Designing a minibinder against the iron-binding protein IscA

The binder covered a surface of bacterial IscA made of several strands, a neighboring helix and a loop bearing a leucine. Aliphatic and aromatic side chains lay there alongside charged ones, and backbone groups offered partners for hydrogen bonds.

Target sequence: MAISLTQSAADRVKSYLQKRGSGLGLRLGVKKTGCSGFAYVINYADAVEENDTVFEDRGVKVVVDSDSLPLIDGTEVDFIKQGLNEAFKFRNPRSKGECGCGESFNVG

Starting binder: GEDDEDEEGYEVYFYSDLMLFVMLDYQNRRIREAIKKIKDKKELKKFVKEMEKVYKALQRWLEKNKNFPMGKSTKKALKEFEENFKRLKKALQ

Here is the predicted structure of the unmutated complex.
Amino acid sequence: MAISLTQSAADRVKSYLQKRGSGLGLRLGVKKTGCSGFAYVINYADAVEENDTVFEDRGVKVVVDSDSLPLIDGTEVDFIKQGLNEAFKFRNPRSKGECGCGESFNVG
Amino acid sequence: GEDDEDEEGYEVYFYSDLMLFVMLDYQNRRIREAIKKIKDKKELKKFVKEMEKVYKALQRWLEKNKNFPMGKSTKKALKEFEENFKRLKKALQ
């Protein structure tokens, strides 16, 4: 399995990296929320660390740390207009439905 | 009543500089567009109320997260958002 991006997400990431003027790509991971949930965290990737895995799709590198990879392997990253915001969305085969950035999800 | 005074309403959460920038970039575009295109006073008032929720939630989050690592582009977008929100409220009057 791997991390993939829709064209919408890839285009937006490239635009933001160019506007920022630096960065290798995206860093995608999770943080634990409460007892049984996780939330996606997406940021710029400025370096690759020893235990990171690097995926590439549609010309965008996605860096994932070793703790996050088992939880999010297979995730598709999208970028959509949603309600009051535009945001990254994540479709994870290990969870039901899709999650927004910062939304909790459960594995299993 | 009960303990409903320890939150809440609309809340925002940002775990990274990129997440915050995405929100600010979009809201700045929305405000600029609204100022140019919304002519109906009732529609503009509704948009202002919506943006007040976003603004207040952001201010609450910023107060709780003073050490958040904010990049230069995000700091600029935040300053622009505060300016644009003031312009939006003035346009309603």

All structures and binding effects described here were model predictions, and experiments might show something different. Each candidate was made from the incumbent, the best design up to that point, and compared with it. Substitutions were always in the binder.

1. The first candidate carried E50→Q, in helix 2, where the glutamate rested against target L84. Predicted binding was unchanged, and the starting design remained the incumbent. Glutamine made the same contact, which suggested that the leucine needed a neighbor of about this size and was indifferent to its charge.

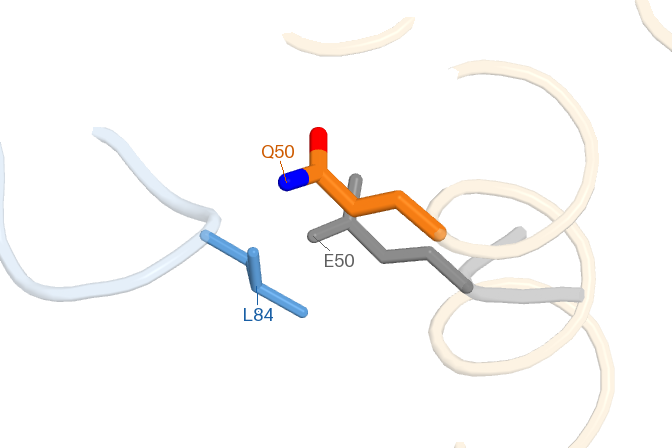
E50→Q beside target L84, with the old side chain in gray, the new one in orange and the target in blue. Only one of the repeated predictions is pictured each time, with dashes for its possible hydrogen bonds; the text goes by what most predictions agree on, which may be fewer bonds.

2. L18→Y and R30→G were made together in helix 1. The leucine lay against target I42, N43, Y44 and F88, with a backbone hydrogen bond to N43, while the arginine hydrogen-bonded to the backbone of target L84. The calculation strongly disfavored the pair, and it was dropped. No reliable bound arrangement emerged. Tyrosine may have been too bulky and polar for the leucine's site, and glycine may have loosened the helix, but their effects could not be separated.

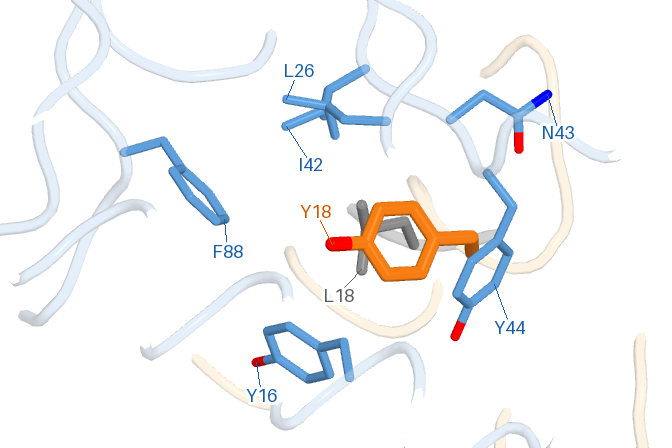
L18→Y among target I42, N43, Y44 and F88.

3. Y15→H altered a loop residue touching target K31 and V41, and M19→Q altered a helix 1 residue touching target I42. The modelled interaction was about as strong as before, so the incumbent stayed. Histidine kept both contacts and added target A39, and glutamine still met I42, although binder Q27 lost its hydrogen bond to target N85. Both positions appeared to tolerate these polar replacements.

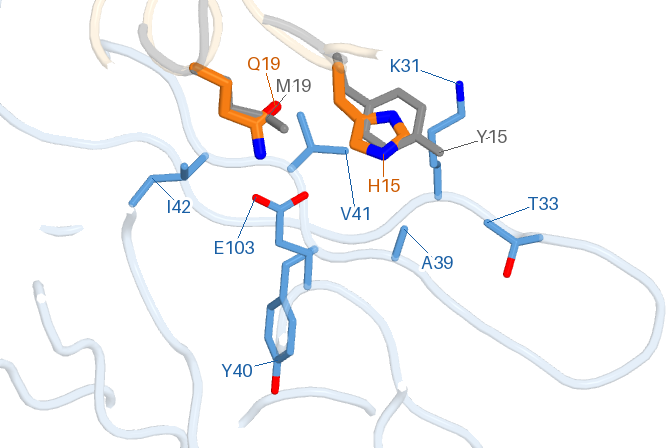
Y15→H and M19→Q near target K31, A39, V41 and I42.

4. Y26→F removed the hydroxyl from a helix 1 ring that lay against target K81, N85 and E86. No real change in affinity was expected, and tyrosine was retained. Phenylalanine exchanged target K81 for L84 and kept the other two contacts. Elsewhere, binder L18 lost target F88, and binder Q27 lost its bond to target N85. The hydroxyl seemed dispensable while a ring remained.

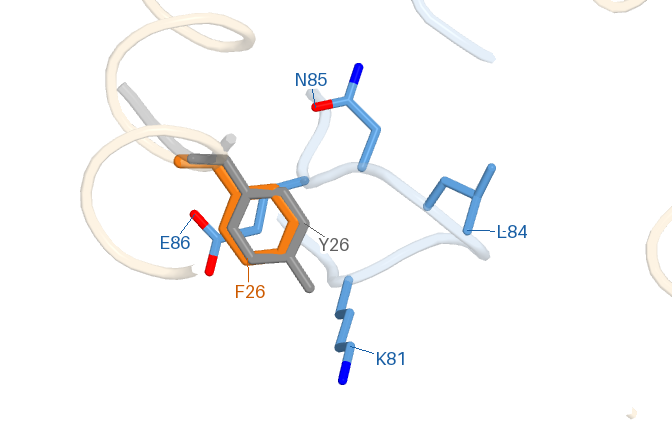
Y26→F with target K81, L84, N85 and E86.

5. The next candidate combined D17→E and L18→S in helix 1. The aspartate only grazed target N43 and Y44, whereas the leucine nestled among target I42, N43, Y44 and F88. Predicted binding was greatly reduced, and neither substitution was kept. The binder could not be placed with confidence. A small polar serine probably could not fill the leucine's largely hydrophobic site, though a contribution from the glutamate was not excluded.

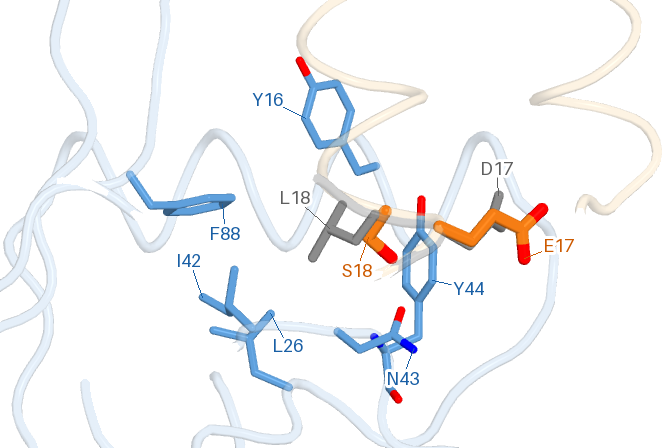
D17→E and L18→S, overlaid on the earlier pose, near target I42, N43, Y44 and F88.

6. M19→F put an aromatic ring where a flexible methionine had touched target I42. This candidate was expected to be a weaker binder and was set aside. The ring reached target F90 as well as I42, but binder Y15 lost target V41 and binder S16 lost its packing against target N43. The rigid side chain may have gained its extra contact by displacing the neighboring loop.

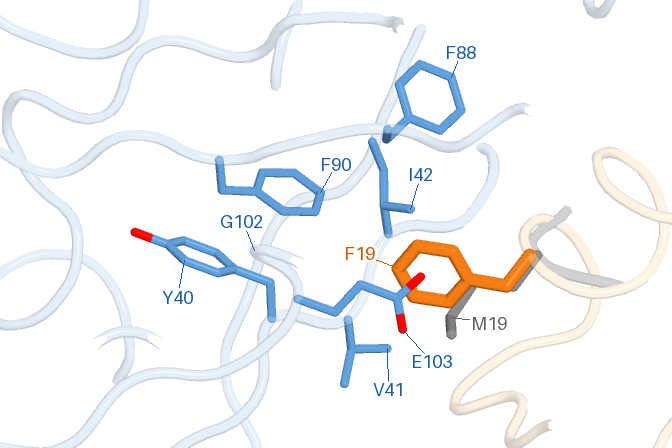
M19→F near target V41, I42, F88 and F90.

7. Y13→E, in a loop, was paired with S73→Q, in helix 3. Neither original residue had a consistent contact with the target. Predicted binding improved, and this candidate became the incumbent. E13 still had no stable partner, while the longer Q73 reached target R20. That added contact was a plausible reason, but an effect of the new charge at position 13 was also possible.

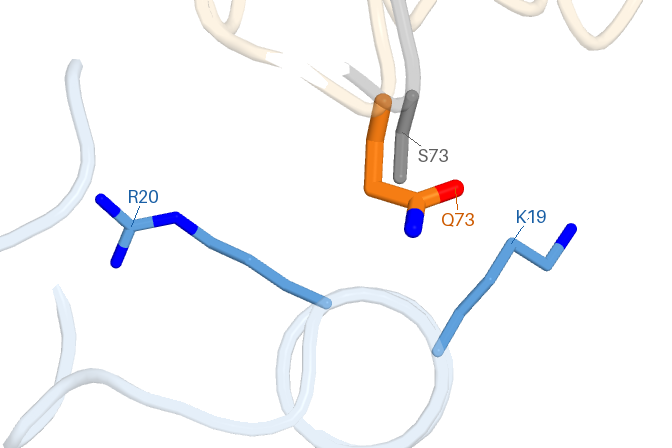
S73→Q beside target K19 and R20.

8. F21→Y added a hydroxyl to a helix 1 ring resting on target Y16, and Q73→E put a charge on the residue touching target R20. The calculation had no clear preference, leaving the incumbent in place. Tyrosine kept the ring contact and hydrogen-bonded to target K19, while glutamate only brushed target K19 and R20. A gain and a loss may have cancelled, or both may have mattered little.

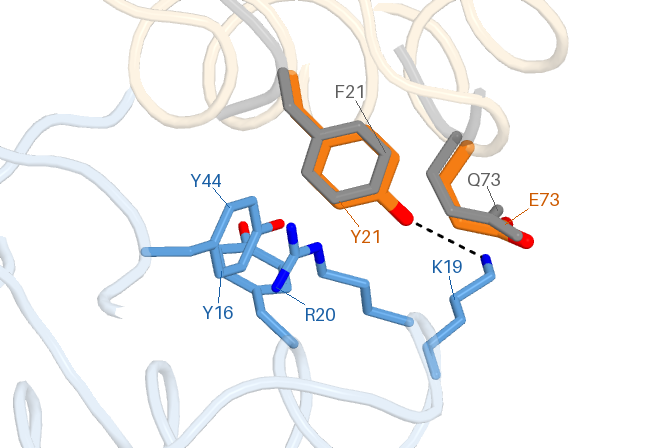
F21→Y and Q73→E with target Y16, K19 and R20.

9. R30→E reversed the charge of the helix 1 residue that hydrogen-bonded to the backbone of target L84. Predicted affinity held about level, and arginine stayed. Glutamate, unable to donate that bond, found no lasting contact. Binder Y15 also lost target G102, and binder E50 lost target L84. The arginine's bond therefore seemed to contribute little.

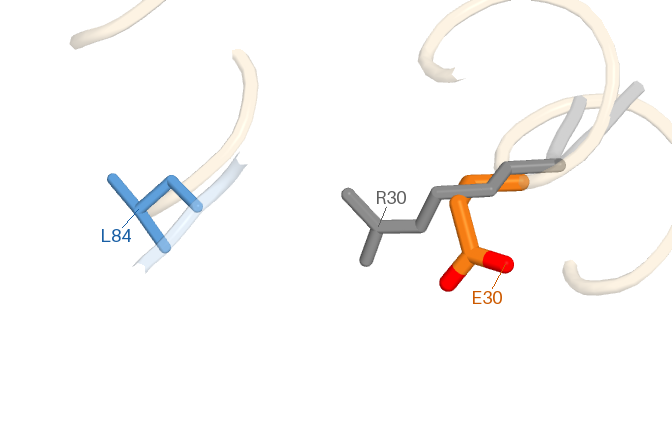
R30→E near target L84.

10. M19→Q returned, now with V22→A, also in helix 1. In the incumbent, the methionine touched target C101, and the valine sat against the rings of target Y16, F79 and F88. The modelled interaction got stronger, and both substitutions were carried forward. Glutamine lay against target I42, alanine kept target Y16 and F79, and binder K53 gained target L84. A smaller residue at position 22 may have let the helix settle more comfortably against the rings, although neither substitution was tested alone.

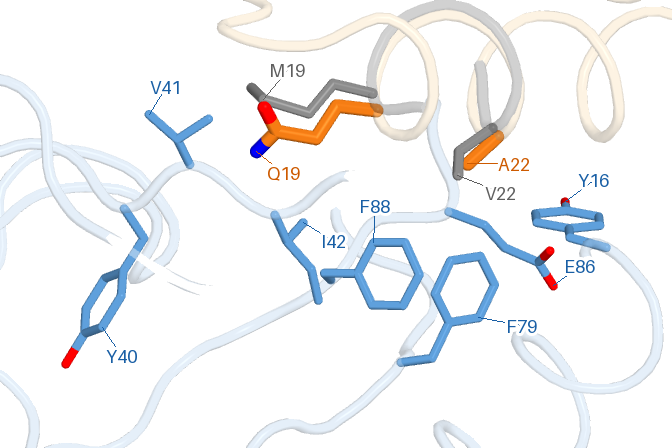
M19→Q and V22→A among target Y16, I42, F79 and F88.

11. R29→N replaced a helix 1 arginine that formed a salt bridge with target E86 but also lay near the positive charge of target R12. Predicted binding was essentially unchanged, so the incumbent stood. Asparagine had no persistent contact, and binder K53 lost target L84. Removing an attraction and a repulsion together may have left the balance where it was.

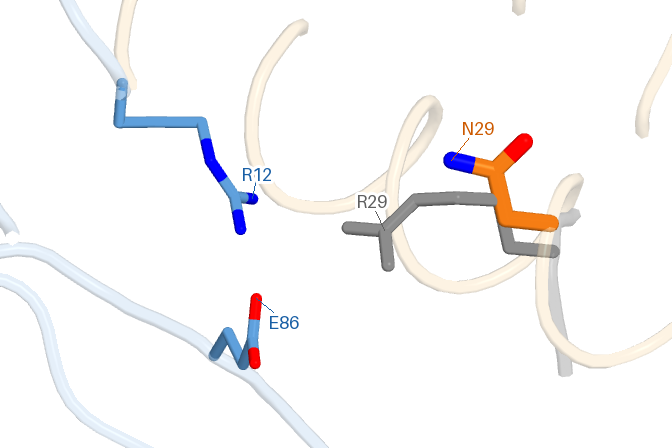
R29→N with target R12 and E86.

12. Y26→Q was combined with R29→M. The tyrosine lay against target N85 and E86, and the arginine paired with E86 close to target R12. The result was expected to be a much weaker binder and was discarded. Both new side chains made only glancing contacts, binder Q27 and R30 lost their bonds to the backbone of target L84, and binder A22 exchanged target F79 for F88. Since position 29 had tolerated asparagine and position 26 phenylalanine, loss of the ring was the likelier cause, though methionine could have contributed.

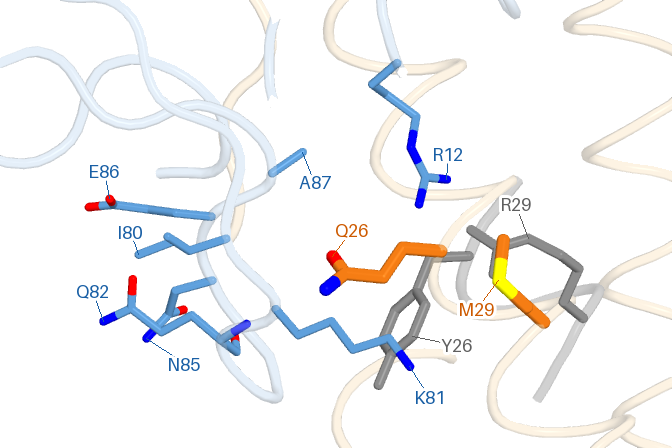
Y26→Q and R29→M near target R12, K81, N85 and E86.

13. Y15→H was next made alone, at a loop tyrosine that now touched target K31, A39 and V41. The calculation favored it, making it the new incumbent. Histidine kept only K31 and A39, but binder S16 shifted its packing from target N43 to I42, and binder Q19 gained both packing against target F88 and a hydrogen bond to its backbone. Binder R30 and K53 lost their contacts with target L84. The smaller ring probably let its neighbors fit better. The same H15 and Q19 had been neutral in candidate 3, so the benefit appeared to depend on the other substitutions adopted since.

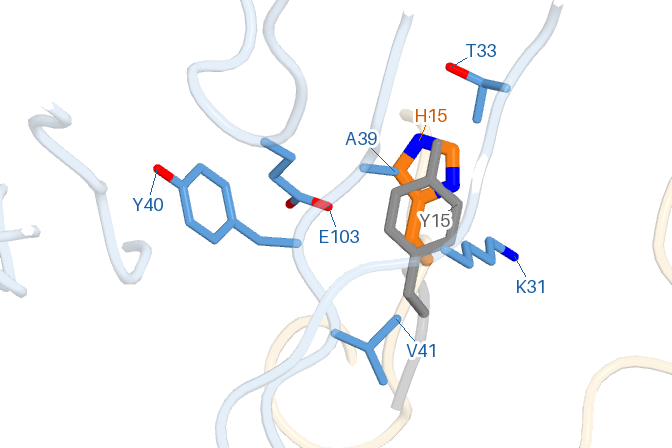
Y15→H beside target K31, A39 and V41.

14. L18→S was the sole substitution in this candidate, replacing a leucine surrounded by target Y16, I42, N43, Y44 and F88. It was expected to reduce affinity sharply, and leucine was kept. The model found no trustworthy placement for the binder. Serine alone was thus enough to cause a large predicted loss, most likely because it left a hydrophobic site unfilled.

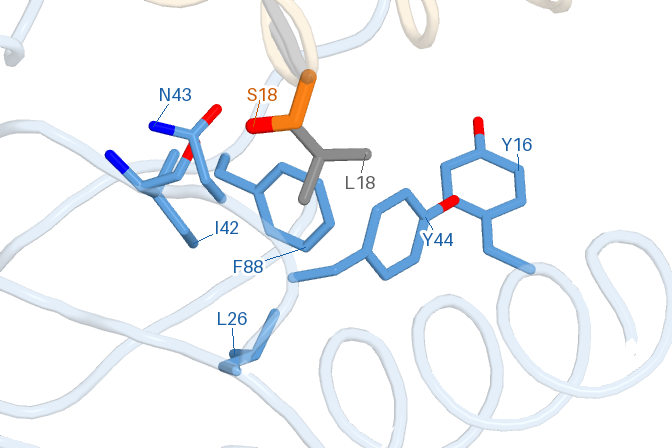
L18→S, overlaid on the earlier pose, among target Y16, I42, N43, Y44 and F88.

15. S16→Y came with K53→R. The loop serine touched target I42 and hydrogen-bonded to its backbone, while the helix 2 lysine scarcely reached target L84. The modelled interaction became far weaker, and the incumbent was retained. Tyrosine lay against target V41 and I42 without the hydrogen bond, and arginine remained as peripheral as lysine. Binder L18 lost target N43, and binder Q19 lost target I42 and its bond to the F88 backbone. The likeliest explanation was that a large ring disrupted the close approach that serine allowed.

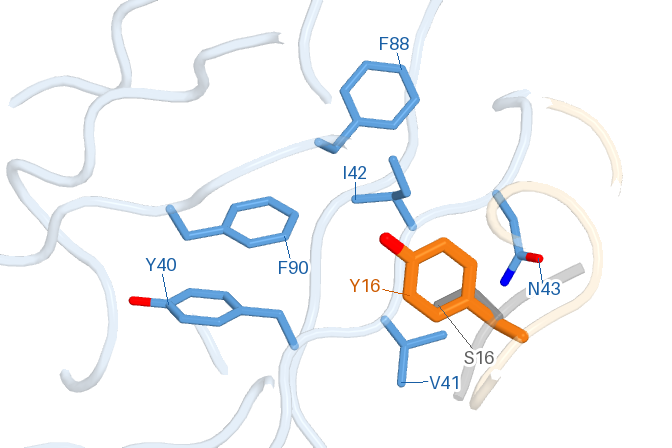
S16→Y near target V41, I42, N43 and F88.

16. Y10→F changed a loop residue resting on target L84, and M23→E changed a helix 1 residue resting on target N85. Predicted binding was much reduced, and the pair was not adopted. Neither new residue held a contact, and the binder shifted on the target. Binder H15 regained target V41, binder S16 moved its packing from target I42 to N43, and binder L18 regained its backbone bond to N43, but binder Q19 lost both interactions with target F88. A negative charge near target E86 may have been unfavorable, or the tyrosine hydroxyl may have mattered.

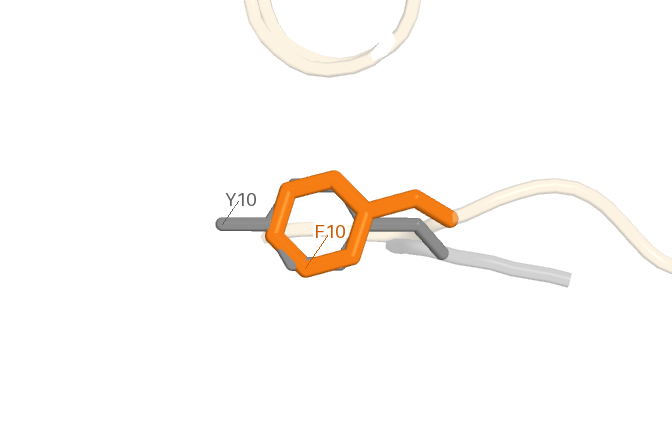
Y10→F, with the old binder overlaid on the new pose.

The best design overall was candidate 13, which carried Y13→E, Y15→H, M19→Q, V22→A and S73→Q. Its interface was modelled with confidence, and its predicted binding was greatly improved over the start.

Final binder: GEDDEDEEGYEVEFHSDLQLFAMLDYQNRRIREAIKKIKDKKELKKFVKEMEKVYKALQRWLEKNKNFPMGKQTKKALKEFEENFKRLKKALQ

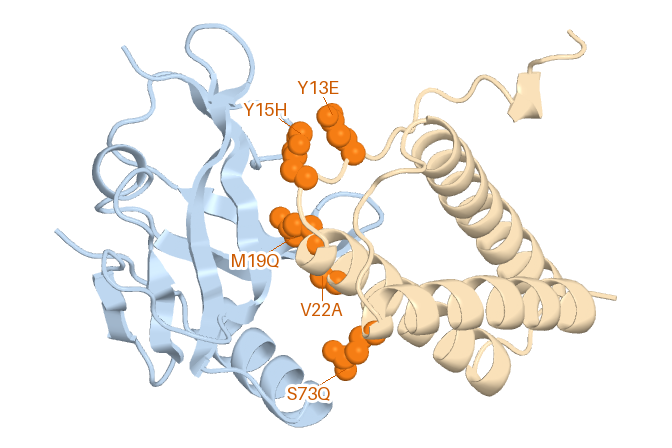
The final complex, with the target in pale blue, the binder in pale orange and the substituted side chains as orange spheres.

Against this surface, the predictions favored an interface built around binder helix 1 and the loop before it. The clearest preference was for leucine at position 18, among target Y16, I42, Y44 and F88. Paired substitutions also pointed to a small hydrogen-bonding residue at position 16, against the backbone of target I42, and an aromatic ring at position 26, against target N85 and E86. Around these, the favored combination was histidine at 15, glutamine at 19 reaching the backbone of target F88, and alanine at 22. Glutamine at 73, beside target R20, was favored together with glutamate at 13.

Binder positions 29, 30 and 50 tolerated the single polar substitutions tried. The predictions argued against serine at 18 and phenylalanine at 19. With less certainty about the individual cause, they also argued against tyrosine at 16 or 18, loss of the ring at 26, and phenylalanine at 10 combined with glutamate at 23.